# Mutations in a nanobody directed at a probable Fe(2+)-trafficking protein

The surface that the nanobody covers combines helical faces with two loops, one carrying a pair of prolines and a phenylalanine, the other a proline and a tryptophan. It belongs to the probable Fe(2+)-trafficking protein of Koribacter versatilis. None of these nanobodies has been made or assayed; structures and binding effects alike are predictions.

Target sequence: MAHMVKCVKLGREAEGLEEPPFDSELGQKIYNNVSAEAWRGWTEHQKMLLNEYRLQPWKKEHQEFLVQQMEAYFFGEGSEAPKEFVPPSH

Starting nanobody (VHH): EVQLVESGGGLVQPGGSLRLSCAASGFTFGLYIDSWVRQAPGKGLEWVAVILWDGSQKDYVDSVKGRFTISRDNAKKSLYLQMNSLRAEDTAVYYCARYIILGGGPDDFDGAVRGQGTLVTVSS

Structure prediction before any mutation:
């Protein structure tokens, strides 16, 4: 039975994720507000970020940057890069 | 939910080799990091190798560089650790672990889905 959400990214009701993507307040916020379709869009965006910024997602400062990017992607929050992280120049 | 099961541990002489396997089942909703983590007797957990979900990046702790190789076969949903030139200090229970990116990392072992482990003993 599909979990339905009013997807904040799509602006409409759509099929959500079957479970929170991870065990945190952010994970629960995504579960309640983000569709599976929008999550797949984030997954592709995340791949682009990993490549463009040469991220090593096992490093905490790189994880912090990705959290900020995810929040901005779905909710318009946390647009600043972490202070320890220096993104590649344009 | 993803489940991980390790195999391939055993008793081996110093200088020998072993290949550990980790079988994954279930579904992972995002991009992830897989790792091998070990716990020597009376010691804490230590990550030894990490690999991205697509195999595009790998890293190792300095003490195993040149001796251990992490790999994956996504068609078989399997993760491997090839261990060569084994030393007594490599004796440990080895776990495979999966971290959803943003749900934890190798330095936060409580954030992982982990298997029950496989024992590697390096002894004469």
């Amino acid at each position: 039975m599909a979990h339905m959400v009013k997807c904040v990214k799509l602006g409409r009701e759509a099929e959500g994720l079957e479970e929170p993507p991870f065990d945190s307040e952010l994970g629960q916020k995504i579960y309640n507000n983000v569709s599976a379709e929008a999550w797949r869009g984030w997954t592709e965006h995340q791949k682009m970020l990993l490549n463009e910024y040469r991220l090593q997602p096992w490093k905490k400062e790189h994880q912090e940057f990705l959290v900020q990017q995810m929040e901005a992607y779905f909710f318009g929050e946390g647009s600043e890069a972490p202070k320890e992280f220096v993104p590649p120049s344009h | 939910e993803v489940q991980l099961v390790e195999s391939g541990g055993g008793l081996v002489q110093p200088g020998g080799s072993l290949r550990l396997s980790c079988a994954a089942s279930g579904f992972t909703f995002g991009l992830y990091i897989d790792s091998w983590v070990r716990q020597a007797p009376g010691k804490g957990l230590e990550w030894v190798a990490v690999i991205l979900w697509d195999g595009s990046q790998k890293d190792y702790v300095d003490s195993v560089k040149g001796r251990f190789t992490i790999s994956r076969d996504n068609a078989k949903k399997s993760l491997y650790l090839q261990m060569n030139s084994l030393r007594a200090e490599d004796t440990a229970v080895y776990y495979c672990a999966r971290y959803i990116i943003l749900g934890g990392g190798p330095d936060d072992f409580d954030g992982a889905v982990r298997g029950q482990g496989t024992l590697v003993t390096v002894s004469s």

Numbering is sequential along each chain and follows no antibody scheme. Residues belong to the binder unless marked as the target's. Initially, CDR1 Leu31 and CDR2 Trp53 lie against the helix bearing target Lys47, all three CDRs meet target Trp58, and CDR3 Leu102 rests in a largely hydrophobic patch.

1. Trp53Asp with Leu102Ser reduces predicted binding relative to the starting design, which is retained. Trp53 originally lies against target Lys47 and Leu50, and Leu102 against target Phe22, Gln63, Leu66, Val67 and Met70. The candidate cannot be placed reliably on the target. Small polar groups probably cover these surfaces poorly, although neither mutation is tested alone.

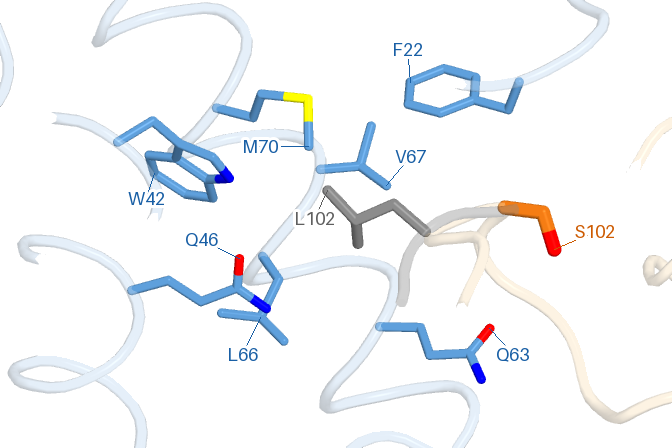
Leu102Ser near target Phe22, Leu66, Val67 and Met70, with the old side chain gray, the new one orange and target residues blue. Dashes in these pictures mark polar contacts in a single prediction; the description keeps to bonds found in a majority of the models.

2. With Phe29Arg and Gly103Phe, the modelled interaction gets weaker, and both are discarded. In CDR1, Arg29 replaces glancing contacts with a salt bridge to target Glu19 and a hydrogen bond to the backbone of target Pro20. Phe103 meets target Phe22, but Pro106 leaves target Trp58 and Asp107 approaches the like-charged target Glu64. This CDR3 rearrangement may outweigh the gains.

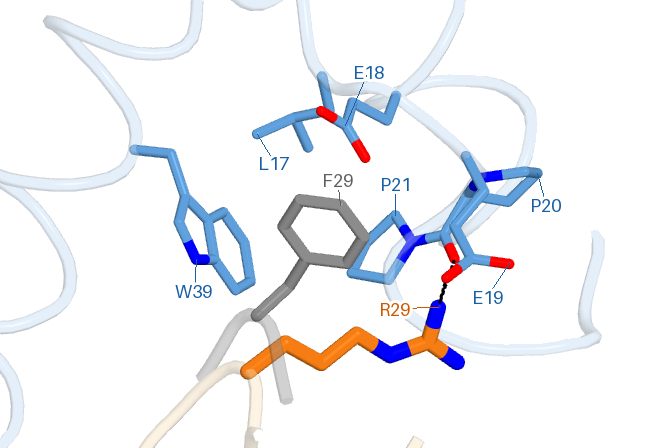
Phe29Arg beside target Glu19, Pro20 and Trp39.

3. Ile33Phe, Gly105Asp and Pro106Val slightly improve predicted binding, making this the best design so far. Phe33 keeps the CDR1 contacts with target Pro57 and Trp58, Val106 stays on that tryptophan, and position 105 still only grazes target Gln63. Phe29 gains contact with target Pro21. An aromatic ring at 33 plausibly suits the two target rings, but its contribution is not isolated.

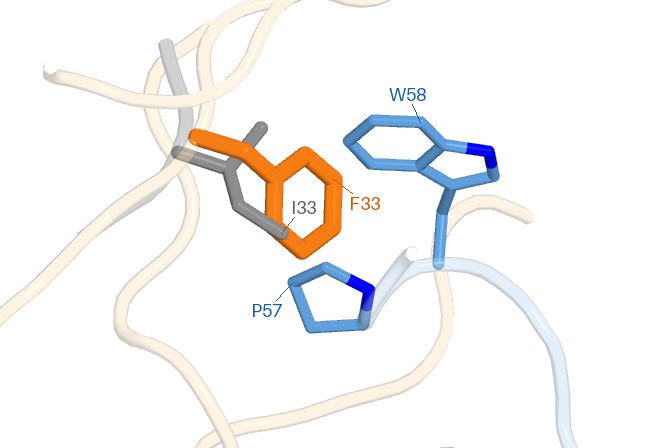
Ile33Phe with target Pro57 and Trp58.

4. Phe29Pro, Tyr99Asn and Leu102Gly leave predicted binding essentially unchanged, so candidate 3 stays. Gly102 trades the leucine's hydrophobic contacts for a backbone hydrogen bond to target Gln63, and the Pro29 backbone bonds to target Trp39. Position 99 has no lasting contact either way. The new bonds may offset the lost packing, including some around target Trp58.

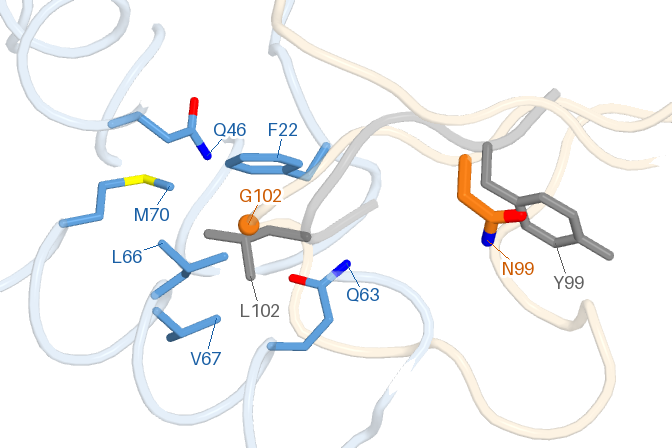
Leu102Gly and Tyr99Asn, shown with target Phe22, Gln63 and Met70.

5. The combination of Phe29Pro, Leu102Gly and Asp105Pro is predicted to be tolerated, but brings no gain and is not adopted. Pro29 again touches target Pro21 and bonds to target Trp39. Gly102 only skims the patch that leucine fills, and Pro105, like the aspartate, hardly reaches target Gln63. The leucine's packing again appears replaceable.

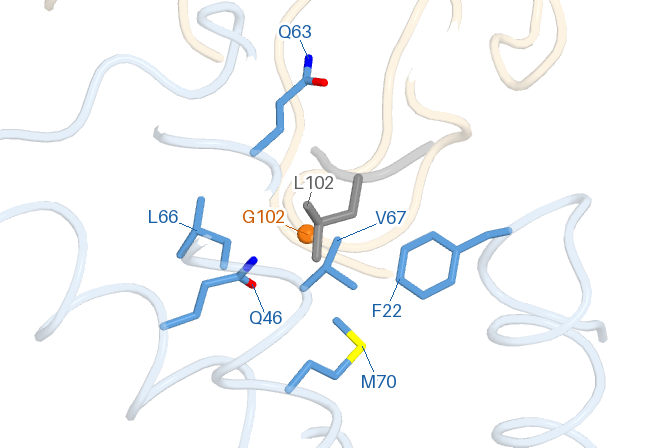
Leu102Gly facing target Phe22, Leu66, Val67 and Met70.

6. For Phe29Leu, Phe33Tyr and Asp105Gly, the predicted effect is neutral, and candidate 3 is kept. Leu29 holds target Pro21 but gives up target Leu17 and Trp39, while position 105 remains peripheral. Tyr33 covers target Pro57 and Trp58 as phenylalanine does, suggesting that either ring fits.

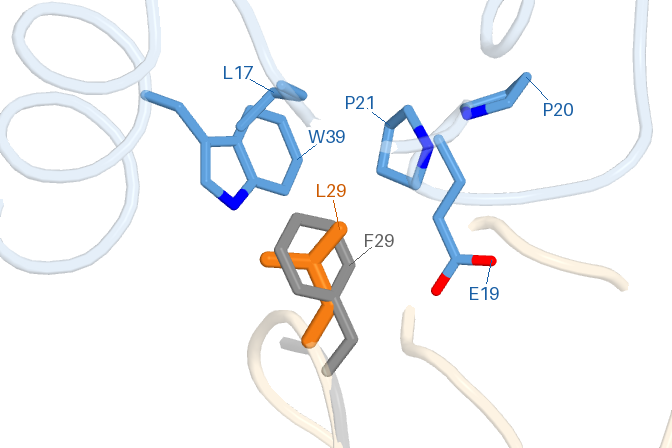
Phe29Leu near target Leu17, Pro21 and Trp39.

7. A candidate carrying Phe29Tyr, Leu31Glu and Phe33Met is less likely to bind, by the model, and is set aside. Tyr29 leaves target Pro21 and Trp39 to hydrogen-bond with target Glu18, Glu31 bonds to target Gln46, and Met33 keeps the phenylalanine's partners. Partly burying a carboxylate in place of leucine may cost more than these bonds return.

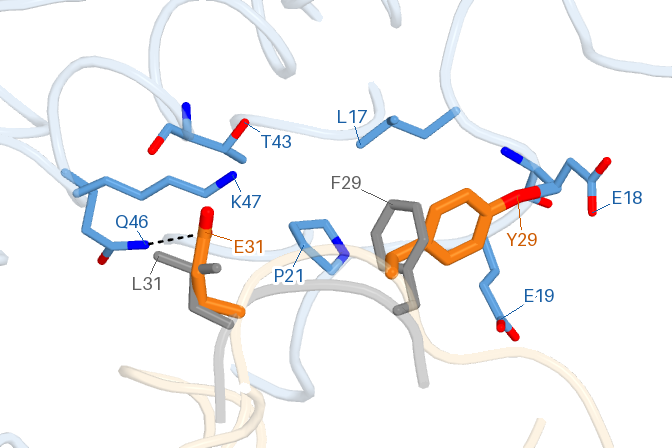
Phe29Tyr and Leu31Glu with target Glu18, Thr43, Gln46 and Lys47.

8. With Ile100Thr, Leu102Gly and Gly111Ala, the modelled interaction gets stronger, giving a new best design so far. Whereas Ile100 merely brushes the target, Thr100 hydrogen-bonds to the backbone of target Pro21 and rests against target Phe22, a dual role suited to its hydroxyl and methyl groups. Gly102 exchanges packing for a backbone bond to target Gln63, and Asp105 now reaches target Lys60. Position 111 makes no stable contact, so Thr100 is a plausible but unproven source of the gain.

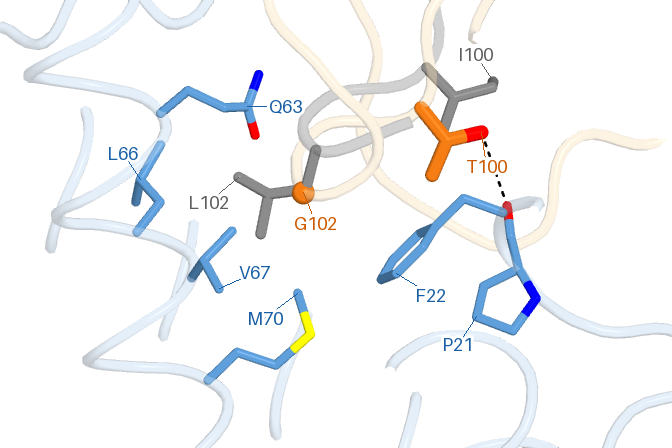
Leu102Gly and Ile100Thr beside target Pro21, Phe22 and Gln63.

9. Leu31Thr, Val50Trp and Gln57Ser greatly reduce predicted binding, leaving candidate 8 in place. Thr31 bonds to target Gln46 but loses target Thr43 and Lys47. In CDR2, the shorter Ser57 forfeits a bond to the backbone of target Leu55 and contact with target Trp58. The binder shifts, and Phe33 also loses target Trp58, perhaps displaced by the bulky Trp50, which now covers target Pro57 and Trp58.

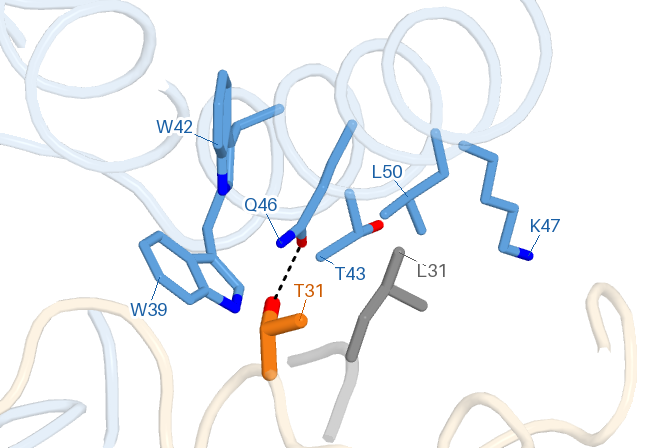
Leu31Thr with target Thr43, Gln46 and Lys47.

10. Together, Phe33Ile, Gly104Gln and Asp105Tyr are predicted to be damaging and are dropped. Ile33 keeps the same partners, Gln104 adds target Phe22, and Tyr105 spreads across target Lys60, Gln63 and Glu64. However, the backbone bonds from Gly102 to target Gln63 and from Val106 to target Trp58 disappear, suggesting that added bulk disturbs how CDR3 sits.

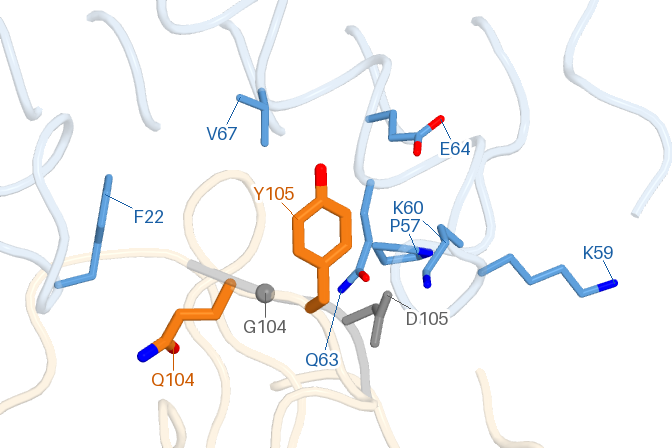
Asp105Tyr and Gly104Gln near target Phe22, Lys60, Gln63 and Glu64.

11. For Leu31Ile with Asp105Gly, the predicted effect is strongly negative, and neither is kept. Ile31 retains target Gln46 and Lys47 but loses target Thr43, while Gly105 gives up target Lys60. These modest changes hardly explain so large a drop. Because Asp105Gly is tolerated in candidate 6, a poor fit of branched isoleucine against the helix is possible, although the backgrounds differ.

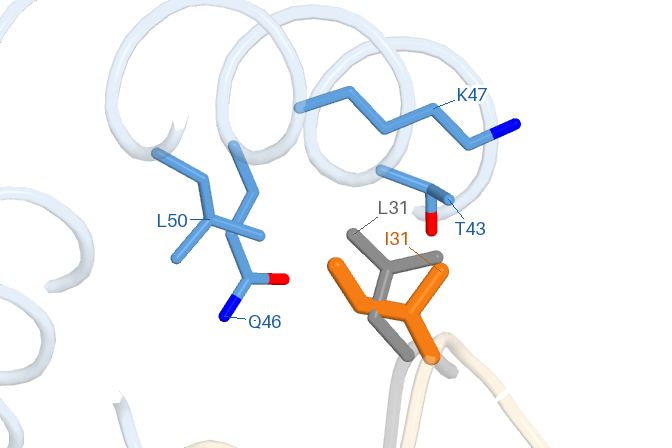
Leu31Ile beside target Thr43, Gln46, Lys47 and Leu50.

12. After Asp59Tyr and Val106Met, predicted binding is about the same, and candidate 8 remains the best design so far. Both new side chains lie against target Trp58, as the old ones do, and position 106 preserves its backbone bond to that residue. These positions appear to accept larger groups without benefit.

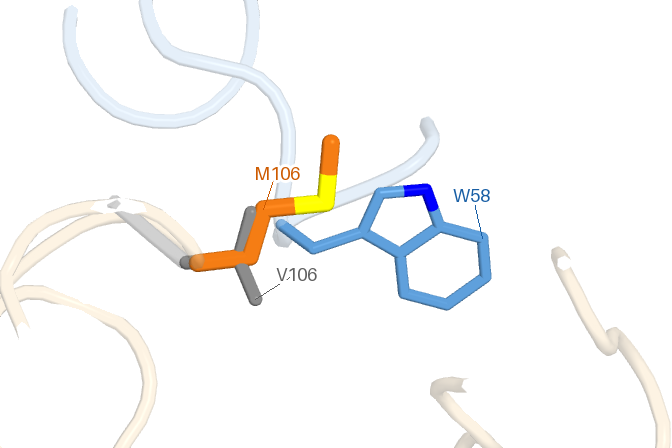
Val106Met next to target Trp58.

13. Val50Thr, Gly104Phe and Asp105His make the modelled interaction much weaker and are not carried forward. Phe104 contacts target Lys60 and Glu64, while the backbone bond to target Gln63 passes from position 104 to His105. Thr50 still meets target Trp58, but is more polar than valine, and Trp53 loses target Leu50. A reseated CDR3 may contribute to the loss.

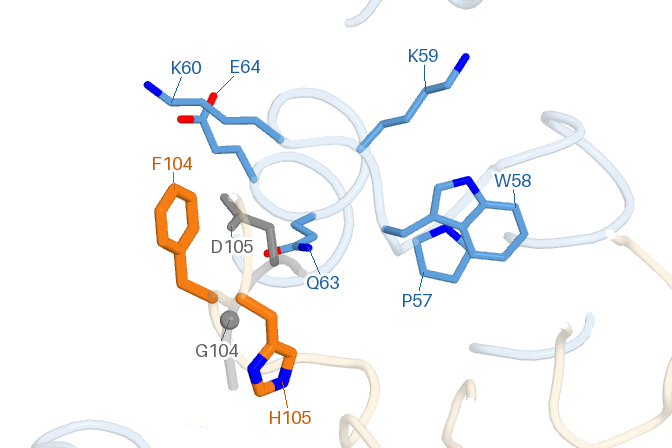
Asp105His and Gly104Phe with target Lys60, Gln63 and Glu64.

14. With Gly104His and Asp105Leu, the nanobody is far less likely to bind, by the model, so candidate 8 stands. His104 keeps its backbone bond to target Gln63, but Gly102 loses its own, and position 105 leaves target Lys60. Every replacement of Gly104 accompanies a loss, consistent with a turn that favors glycine, although position 105 always changes too.

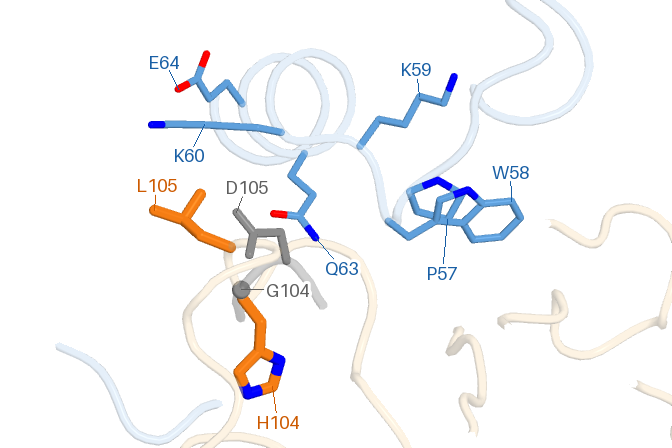
Asp105Leu and Gly104His near target Lys60, Gln63 and Glu64.

15. Phe29Pro, Tyr99Asn and Gly103Ala have a negative predicted effect and are not adopted. Pro29 exchanges target Glu18 and Glu19 for target Pro21, Ala103 settles against target Phe22, and Asn99 has no stable partner. Leu31 loses target Thr43, and Asp59 loses target Trp58. The contacts give no clear cause; the changes at 99 or 103 may affect loop shape.

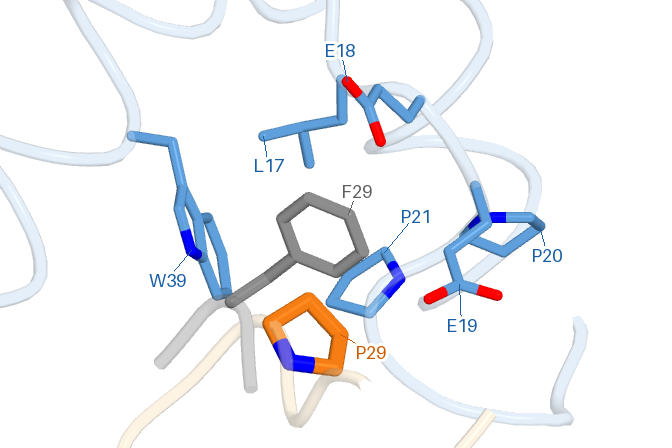
Phe29Pro with target Glu18, Glu19, Pro21 and Trp39.

16. Pairing Phe29Pro with Asp105Pro is predicted to be advantageous, and this becomes the best design so far. Pro29 moves onto target Pro21 while preserving the backbone bond to target Trp39. Pro105 keeps the aspartate's contact with target Lys60, and Thr100 adds packing against target Pro21. Proline restricts the backbone and may steady both loops. This design differs from the neutral candidate 5 only by Thr100 and Ala111, which supports the value of that pair.

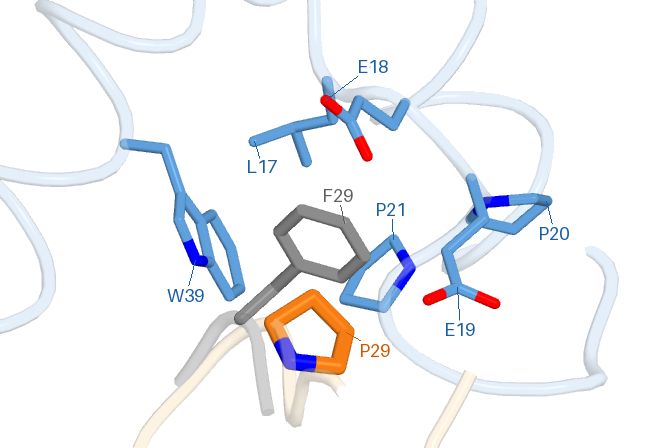
Phe29Pro beside target Glu19, Pro20, Pro21 and Trp39.

17. Leu31Met and Thr100Ser sharply reduce predicted binding, and both are discarded. Met31 adds target Leu50 to the leucine's contacts. Ser100, despite its hydroxyl, loses the bond to target Pro21 and the packing against target Phe22, and Pro29 disengages from target Pro21 and Trp39. Threonine's methyl group may orient its hydroxyl, or the longer methionine may displace CDR1.

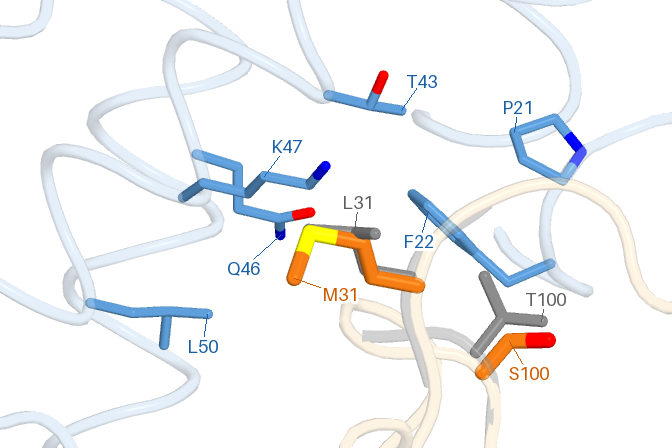
Leu31Met and Thr100Ser with target Pro21, Phe22, Gln46 and Leu50.

Candidate 16 is the best overall, with predicted binding greatly improved over the start and a confidently modelled interface. It carries Phe29Pro, Ile33Phe, Ile100Thr, Leu102Gly, Gly105Pro, Pro106Val and Gly111Ala.

Final sequence: EVQLVESGGGLVQPGGSLRLSCAASGFTPGLYFDSWVRQAPGKGLEWVAVILWDGSQKDYVDSVKGRFTISRDNAKKSLYLQMNSLRAEDTAVYYCARYTIGGGPVDDFDAAVRGQGTLVTVSS

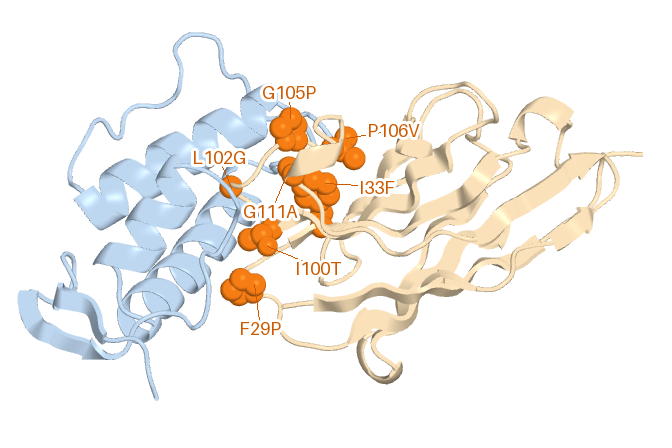
The final complex, with the target pale blue, the binder pale orange and side chains that differ from the start as orange spheres.

The predictions favor a largely hydrophobic enclosure for target Pro57 and Trp58, built from an aromatic residue at 33 with Val50, Leu52, Ile101 and Val106, while Gln57 reaches the backbone of target Leu55. On the adjacent helix, they favor Leu31 and Trp53. At the target's proline pair, they favor Pro29 and a threonine at 100 that both packs and hydrogen-bonds. The preferred CDR3 tip is compact, with Gly102 and Gly104 bonding through their backbones to target Gln63 and Pro105 resting on target Lys60.

Changes to avoid, each seen only in combination, include replacing Leu31, adding side chains at 103 or 104, substituting a bulky or polar residue for Val50, and shortening Trp53, Gln57 or Thr100. In these models, extra side-chain contact tends not to compensate for disturbing the backbone hydrogen bonds that seat the loops.